The target is the addiction module toxin RelE from unclassified Acidobacteriota.

Target sequence: MIIITEERLIEYTKQHPDAASSLLRWGALVRAAKWRNVADTRRTFSHADPVGQCTIFNIKGNDYRLITGIDYGLQTVSLKHFLTHSEYNRGGWKKNC

Starting minibinder sequence: QSLKKRKSKKFKKIFNRVVRKVEKKYGGKSGSKSSKEELLKDIIKIAKKELKELSDESDEDDDEDDAQDFLVKIIREVARKFQ

A model of the two together, with the target as the first chain:
């Protein structure tokens, strides 16, 4: 997969240094993957959660949620939000999904 | 209606600029099959540059999420043209 928004990935590691290794590992696995559908995505990340046009990943266990857009046809991933668990539960991110 | 029409004109302007630059780089000869990923990476790079330049010229206050959605749409439509 190609991550369209690599600069956001780096920005998120700076904003949350405790999540940096988990975020970079996520990025490496995504760049190595060729997902055809959500089932393939869940083989790489078992807790991946499709919500509308977004796919949500757990980062650093249960501490963070990474909100993404995946185009399986183009093999692209975009980063929309990186949220703490509490920010995620407020639901504001759904308007962009 | 004027806001929606402005966004449509902005899209066409950026789309056409990106297509022209991609055609200039790749339009003479078809690449190998391995060039498909390189083409998409170049589309992404060019689209980001063109959108940043247009954003610097405009005083419209777009949400960061709206700007990313706009970028993703441009990349998708340009990639389809070269498929």
């Amino acid at each position: 997969m190609i991550i369209i928004t690599e600069e956001r990935l780096i920005e998120y590691t700076k904003q949350h240094p405790d999540a940096a290794s988990s975020l970079l590992r996520w990025g490496a696995l995504v760049r190595a993957a060729k997902w055809r559908n959500v089932a393939d995505t869940r083989r790489t990340f078992s807790h991946a959660d499709p919500v509308g046009q977004c796919t949500i990943f757990n980062i650093k266990g249960n501490d963070y949620r990474l909100i993404t857009g995946i185009d399986y046809g183009l093999q692209t991933v975009s980063l929309k939000h990186f949220l703490t668990h509490s920010e995620y539960n407020r639901g504001g991110w759904k308007k962009n999904c | 209606q004027s806001l929606k029409k402005r966004k449509s004109k902005k899209f066409k302007k950026i789309f056409n600029r990106v297509v022209r630059k991609v055609e200039k780089k790749y339009g003479g000869k078809s690449g190998s099959k391995s060039s498909k990923e390189e083409l998409l990476k170049d589309i992404i790079k060019i689209a980001k540059k063109e959108l940043k330049e247009l954003s610097d010229e405009s005083d419209e206050d777009d949400d960061e999420d709206d700007a990313q959605d706009f970028l993703v749409k441009i990349i998708r439509e340009v990639a389809r043209k070269f498929q």

All structures and outcomes here are computed, so statements about binding describe the quality of a predicted interface and have not been tested by experiment.

The first mutant is V72T, and its predicted affinity goes down relative to the starting design, which serves as the baseline. Val72, on helix 3 of the binder, only grazes target Ile4 and Ser78, and threonine does the same, so the contacts alone do not explain the drop. Threonine has nearly the shape of valine but carries a hydroxyl in place of a methyl group, which may be unwelcome beside the nonpolar side chain of target Ile4. The binder keeps Val72.

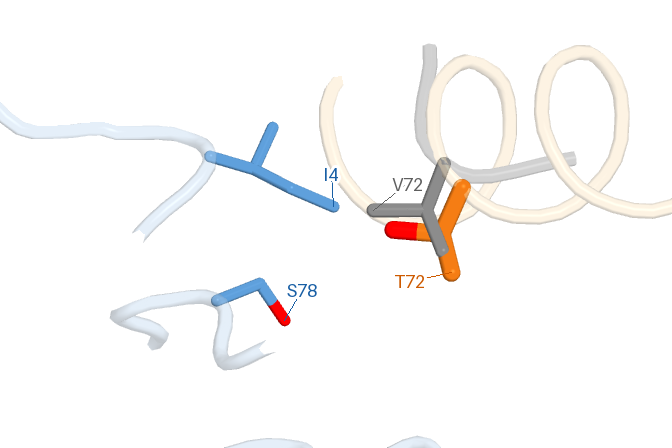
V72T beside target Ile4 and Ser78, with the old side chain in gray, the new one in orange and the target's residues in blue. The close-ups each come from a single predicted structure, whose polar contacts are dashed; a bond that most other predictions lack is treated as absent in the text.

By the model's reckoning, E37L+K48H is a much weaker binder than the baseline. Both positions lie on binder helix 2. In the baseline, Glu37 rests against target Ile2, while Lys48 lies along target Ile4, hydrogen bonds to its backbone and forms a salt bridge with target Glu7. The mutant cannot be placed reliably on the target, so there are no new contacts to read. Histidine is shorter than lysine and mostly uncharged, and leucine removes the charge at position 37, but either mutation or both could be responsible. Neither is kept.

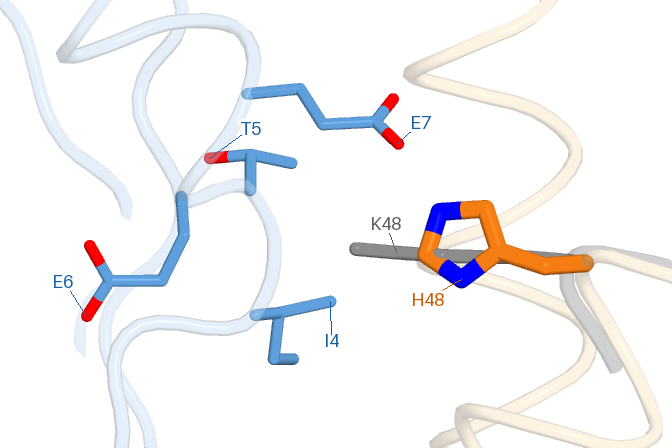
K48H with target Ile4, Thr5, Glu6 and Glu7.

Following Q83V, the binder's computed affinity for the target is maintained at the baseline level. Gln83 is the binder's last residue and sits in a loop, where it brushes target Leu74. Valine makes no lasting contact there. Losing so light a touch apparently costs little, and the baseline stays as it is.

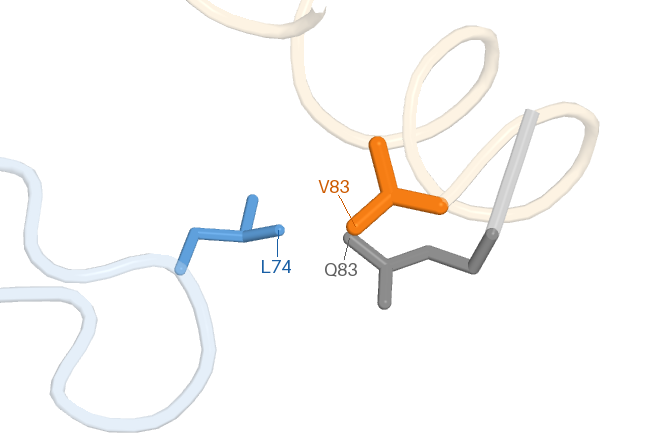
Q83V with target Leu74.

Predicted affinity for the R76L+A79I mutant goes down sharply. On binder helix 3, Arg76 forms a salt bridge with target Asp71 and leans on target Leu74, which binder Ala79 just reaches. With both mutations in place, the model finds no convincing bound arrangement. Leucine cannot form the salt bridge, and isoleucine adds a bulky, branched side chain where there may be room only for a small one. This pair does not separate the two effects, and it is dropped.

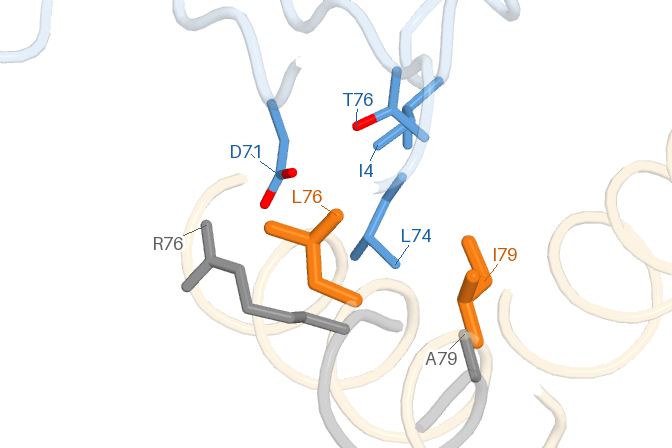
R76L+A79I with target Ile4, Asp71, Leu74 and Thr76.

The model rates I75R+Q83R a far weaker binder than the baseline. Ile75, on binder helix 3, sits against target Ile4, whereas the terminal Gln83 only skims target Leu74. The mutant's position on the target is too uncertain to assign contacts. Since position 83 has already tolerated valine, suspicion falls mainly on I75R, which would push a long, charged side chain into a nonpolar contact, although Q83R is not ruled out. The starting design remains the baseline.

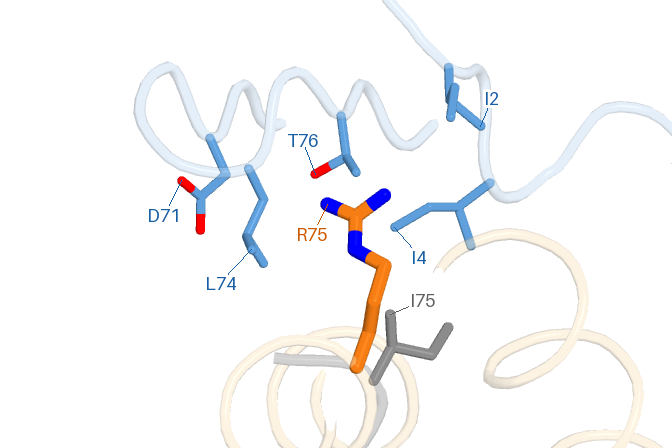
I75R laid onto the earlier design's pose, with target Ile2, Ile4, Asp71, Leu74 and Thr76.

With K48R+L71N, modelled affinity holds at about the baseline level. Arginine at binder position 48 preserves both the hydrogen bond to the backbone of target Ile4 and the salt bridge with target Glu7, as suits another long, positive side chain. On helix 3, Leu71 lightly touches target Ile4, and asparagine gives that up.

Elsewhere, binder Val72 settles against target Ile4 and Ser78, and binder Arg80 pairs with target Asp71. In exchange, binder Gln68 loses its hydrogen bond to the backbone of target Leu79, and binder Asp69 its salt bridge with target Lys80. The gains and losses seem to cancel, and the mutations are not carried forward.

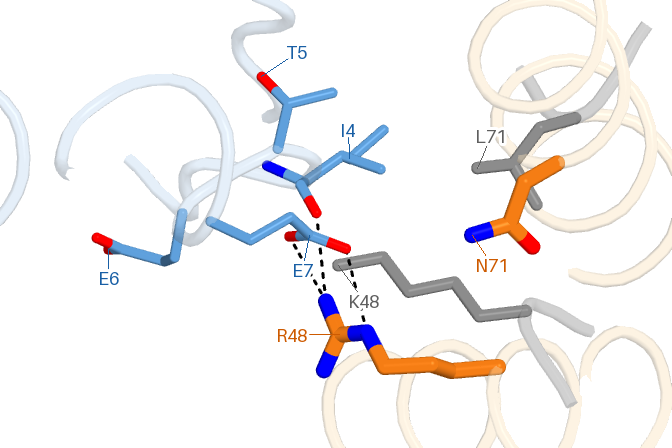
K48R+L71N with target Ile4, Thr5, Glu6 and Glu7.

For the I44V mutant, predicted affinity goes down. Ile44, on binder helix 2, packs against target Ile4, but valine is one carbon smaller and scarcely reaches it. Nonpolar contacts depend on a close fit, so the lost reach is the likely cause. The binder keeps Ile44.

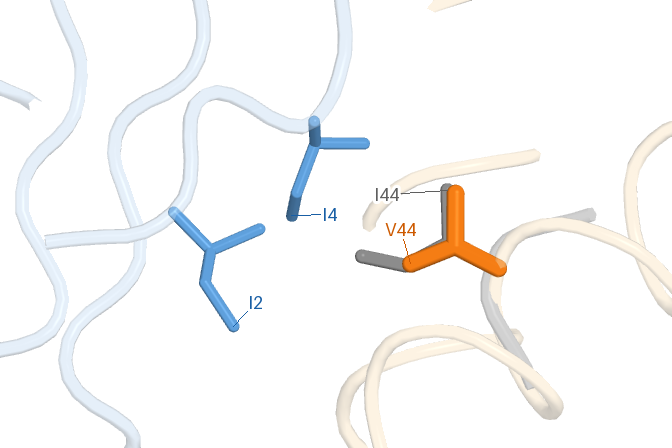
I44V with target Ile2 and Ile4.

By the model's reckoning, E37R+I75V is a stronger binder than the baseline. Binder Arg37 lies against target Ile2 just as glutamate does, which suggests that this contact uses the carbon stem of the side chain and accepts either charge. Binder Val75 touches target Ile4 more lightly than isoleucine, while binder Leu71 now presses against that residue. The salt bridge from binder Asp69 to target Lys80 is lost. A smaller residue at position 75 may let helix 3 seat differently, but the gain cannot be assigned to either mutation alone. Both enter the new baseline.

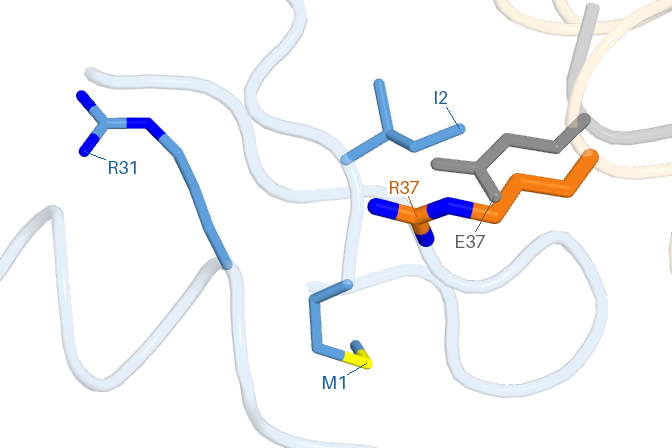
E37R with target Met1, Ile2 and Arg31.

After E64D, computed affinity is maintained relative to the new baseline. Glu64, on binder helix 3, sits near the like charge of target Glu11. Aspartate adds a salt bridge and a backbone hydrogen bond with target Arg8, yet remains close to target Glu11. The added contacts bring no clear benefit, perhaps because charged groups must give up interactions with water to pair with each other. Glu64 stays in the binder.

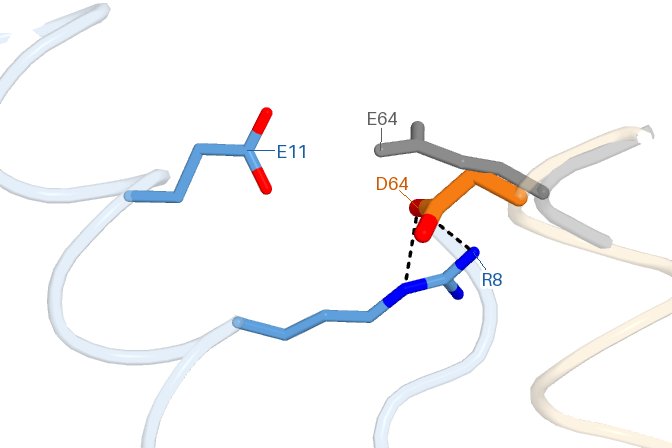
E64D with target Arg8 and Glu11.

Predicted affinity for the L40V mutant goes up. Leu40, on binder helix 2, contacts target Ile2 and Thr76, and valine retains only the contact with Ile2. The wider interface changes too. Binder Lys36 gains a hydrogen bond to the backbone of target Gly73, and target Arg8 gains a backbone hydrogen bond with binder Asp65 and a salt bridge with binder Asp69. Meanwhile, binder Lys48 loses its hydrogen bond to the backbone of target Ile4, and binder Arg76 loses its hold on target Asp71 and Leu74.

The smaller side chain plausibly lets the binder shift into a better overall fit. L40V joins E37R and I75V in the baseline.

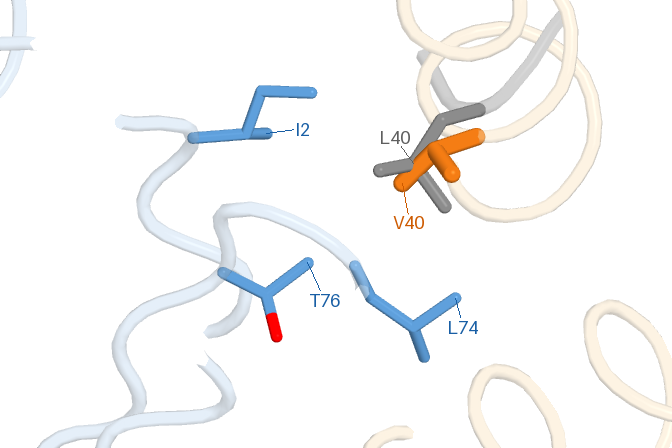
L40V with target Ile2, Leu74 and Thr76.

The model judges K5E+K29E about as good a binder as the baseline. Lys5 is on binder helix 1 and Lys29 is in a binder loop, and neither position makes a stable contact with the target before or after mutation. Reversing both charges away from the interface seems to matter little, and the pair is not adopted.

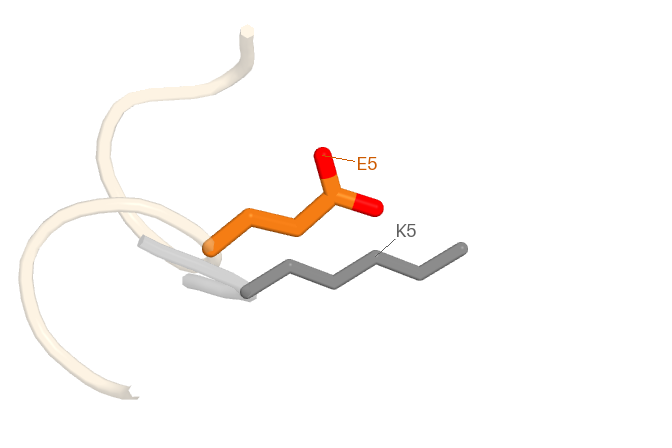
K5E from the K5E+K29E mutant, with no target residue close enough to be drawn.

Following K5E alone, expected affinity is again maintained. Neither lysine nor glutamate at this helix 1 position engages the target. The result also argues against the previous pair concealing a gain from one mutation and a loss from the other. The baseline is unchanged.

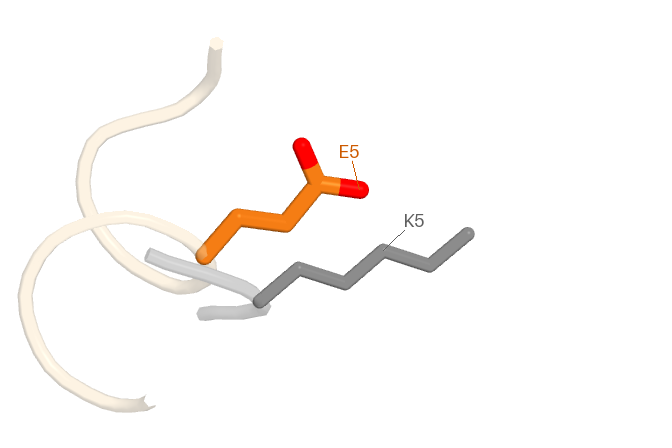
K5E as a single mutation, with no target residue near enough to show.

Predicted affinity for K48V+E64T stays about the same. In the current baseline, binder Lys48 only brushes target Ile4 and Glu6, and valine instead grazes target Thr5. Binder Glu64 now lies near the like charge of target Glu7; threonine removes that repulsion and lightly touches target Arg8.

Binder Gln68 trades its packing against target Thr5 for hydrogen bonds to the backbone of target Ile4 and Leu79. Target Arg8 loses its backbone hydrogen bond with binder Asp65 and its salt bridge with binder Asp69. These polar contacts appear exchangeable, and a positive charge at binder position 48 is dispensable in this combination. Neither mutation is kept.

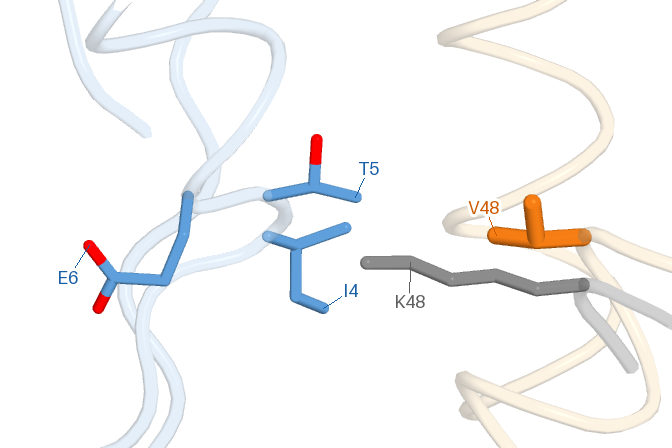
K48V with target Ile4, Thr5 and Glu6.

By the model's reckoning, the K45E mutant binds about as well as the baseline. Although Lys45 directly follows Ile44 on binder helix 2, it has no persistent contact with the target, and neither does glutamate. Consecutive residues in a helix point in different directions, which probably explains why one neighbor is sensitive and the other tolerant. The binder retains Lys45.

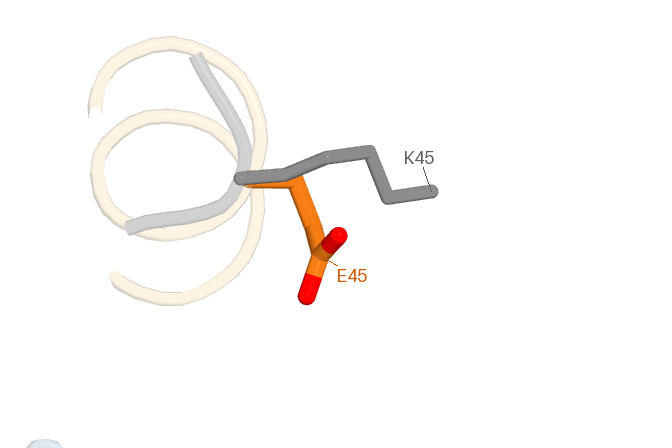
K45E, with no target residue within drawing distance.

With K36N+L71F, computed affinity decreases from the baseline. Lys36, on binder helix 2, hydrogen bonds to the backbone of target Gly73, whereas the shorter asparagine merely skims target Leu74. At binder position 71, phenylalanine rests on target Ile4 as leucine does.

Binder Arg76 regains its contacts with target Asp71 and Leu74, and binder Arg80 also pairs with target Asp71. However, target Arg8 loses the backbone hydrogen bond with binder Asp65 and the salt bridge with binder Asp69. The drop could reflect the missing bond to target Gly73, a shift forced by the larger ring, or both. The pair is discarded.

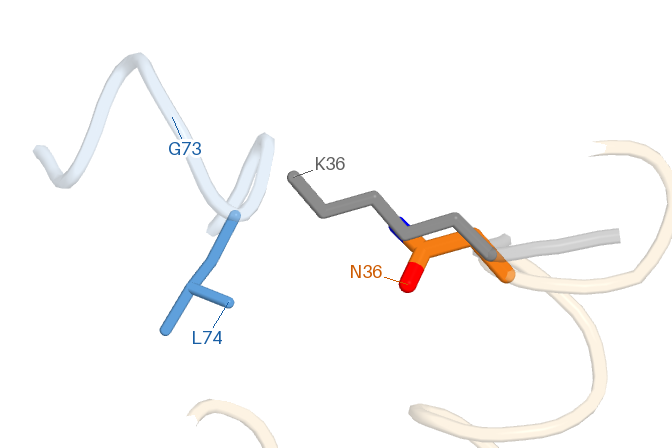
K36N with target Gly73 and Leu74.

Predicted affinity for R76L+R80Y goes up. In the baseline, these helix 3 arginines do little: Arg76 just touches target Leu74, and Arg80 has no regular partner on the target. The new Leu76 makes light contact with target Ile4, Asp71, Leu74 and Thr76. Binder Tyr80 lies against target Asp71 and Leu74 and hydrogen bonds to that aspartate, so its ring and hydroxyl seem well matched to this partly polar patch.

R76L also appears in the much poorer R76L+A79I mutant, which hints that A79I is the problem there, though the baselines differ. Neither of the present mutations is tested alone, and both are kept.

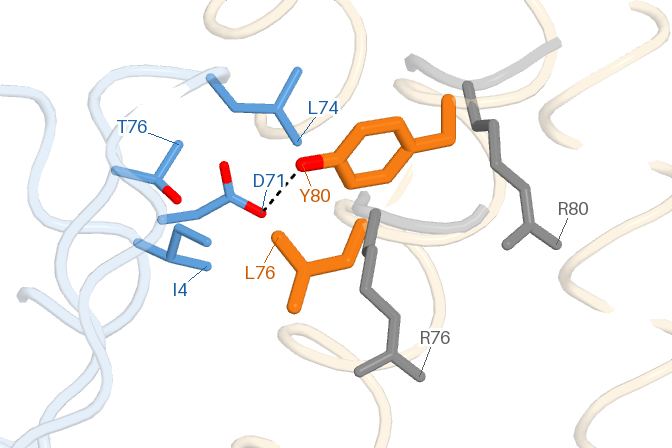
R76L+R80Y with target Ile4, Asp71, Leu74 and Thr76.

This last mutant is the best design overall, carrying E37R+L40V+I75V+R76L+R80Y. It is predicted to bind far better than the starting design, and its interface is modelled with confidence.

Final sequence: QSLKKRKSKKFKKIFNRVVRKVEKKYGGKSGSKSSKRELVKDIIKIAKKELKELSDESDEDDDEDDAQDFLVKIVLEVAYKFQ

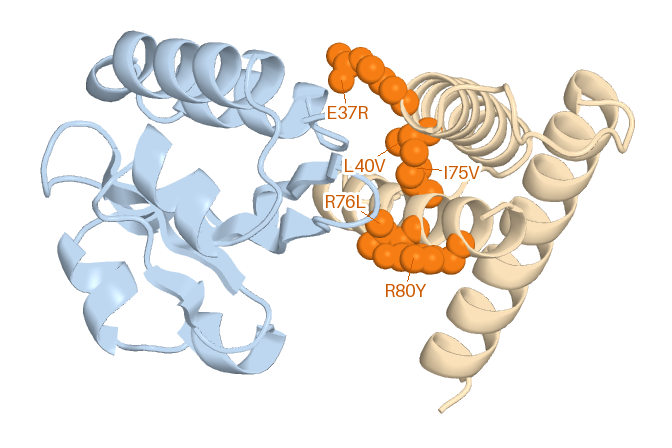
The whole final complex, with the target in pale blue, the binder in pale orange and the side chains that differ from the start as orange spheres.

The predictions favor a binder whose helices 2 and 3 cover the target's nonpolar Ile2, Ile4 and Leu74. Target Ile4 is central, surrounded by binder Ile44, Leu71, Val72 and Val75, while target Ile2 meets binder Arg37 and Val40. The preferred size depends on the site, with the full reach of isoleucine favored at position 44 and valine favored over leucine at 40. Near target Asp71 and Leu74, the favored binder combination is a small Ala79, a nonpolar Leu76 and an aromatic, hydrogen-bonding Tyr80.

Polar contacts border this core. Binder Lys36 reaches the backbone of target Gly73, binder Lys48 pairs with target Glu7, and binder Asp65, Gln68 and Asp69 gather around target Arg8. Several of these can be rearranged with little predicted effect, and charge reversals at binder positions 5, 29 and 45 offer no clear gain.

The predictions argue against a polar side chain at binder position 72 and a shorter one at 44. They also disfavor E37L+K48H, R76L+A79I, I75R+Q83R and K36N+L71F. Charge at 75, bulk at 79 and a shortened side chain at 36 are therefore reasonable things to avoid, though the evidence for each comes only from paired mutations.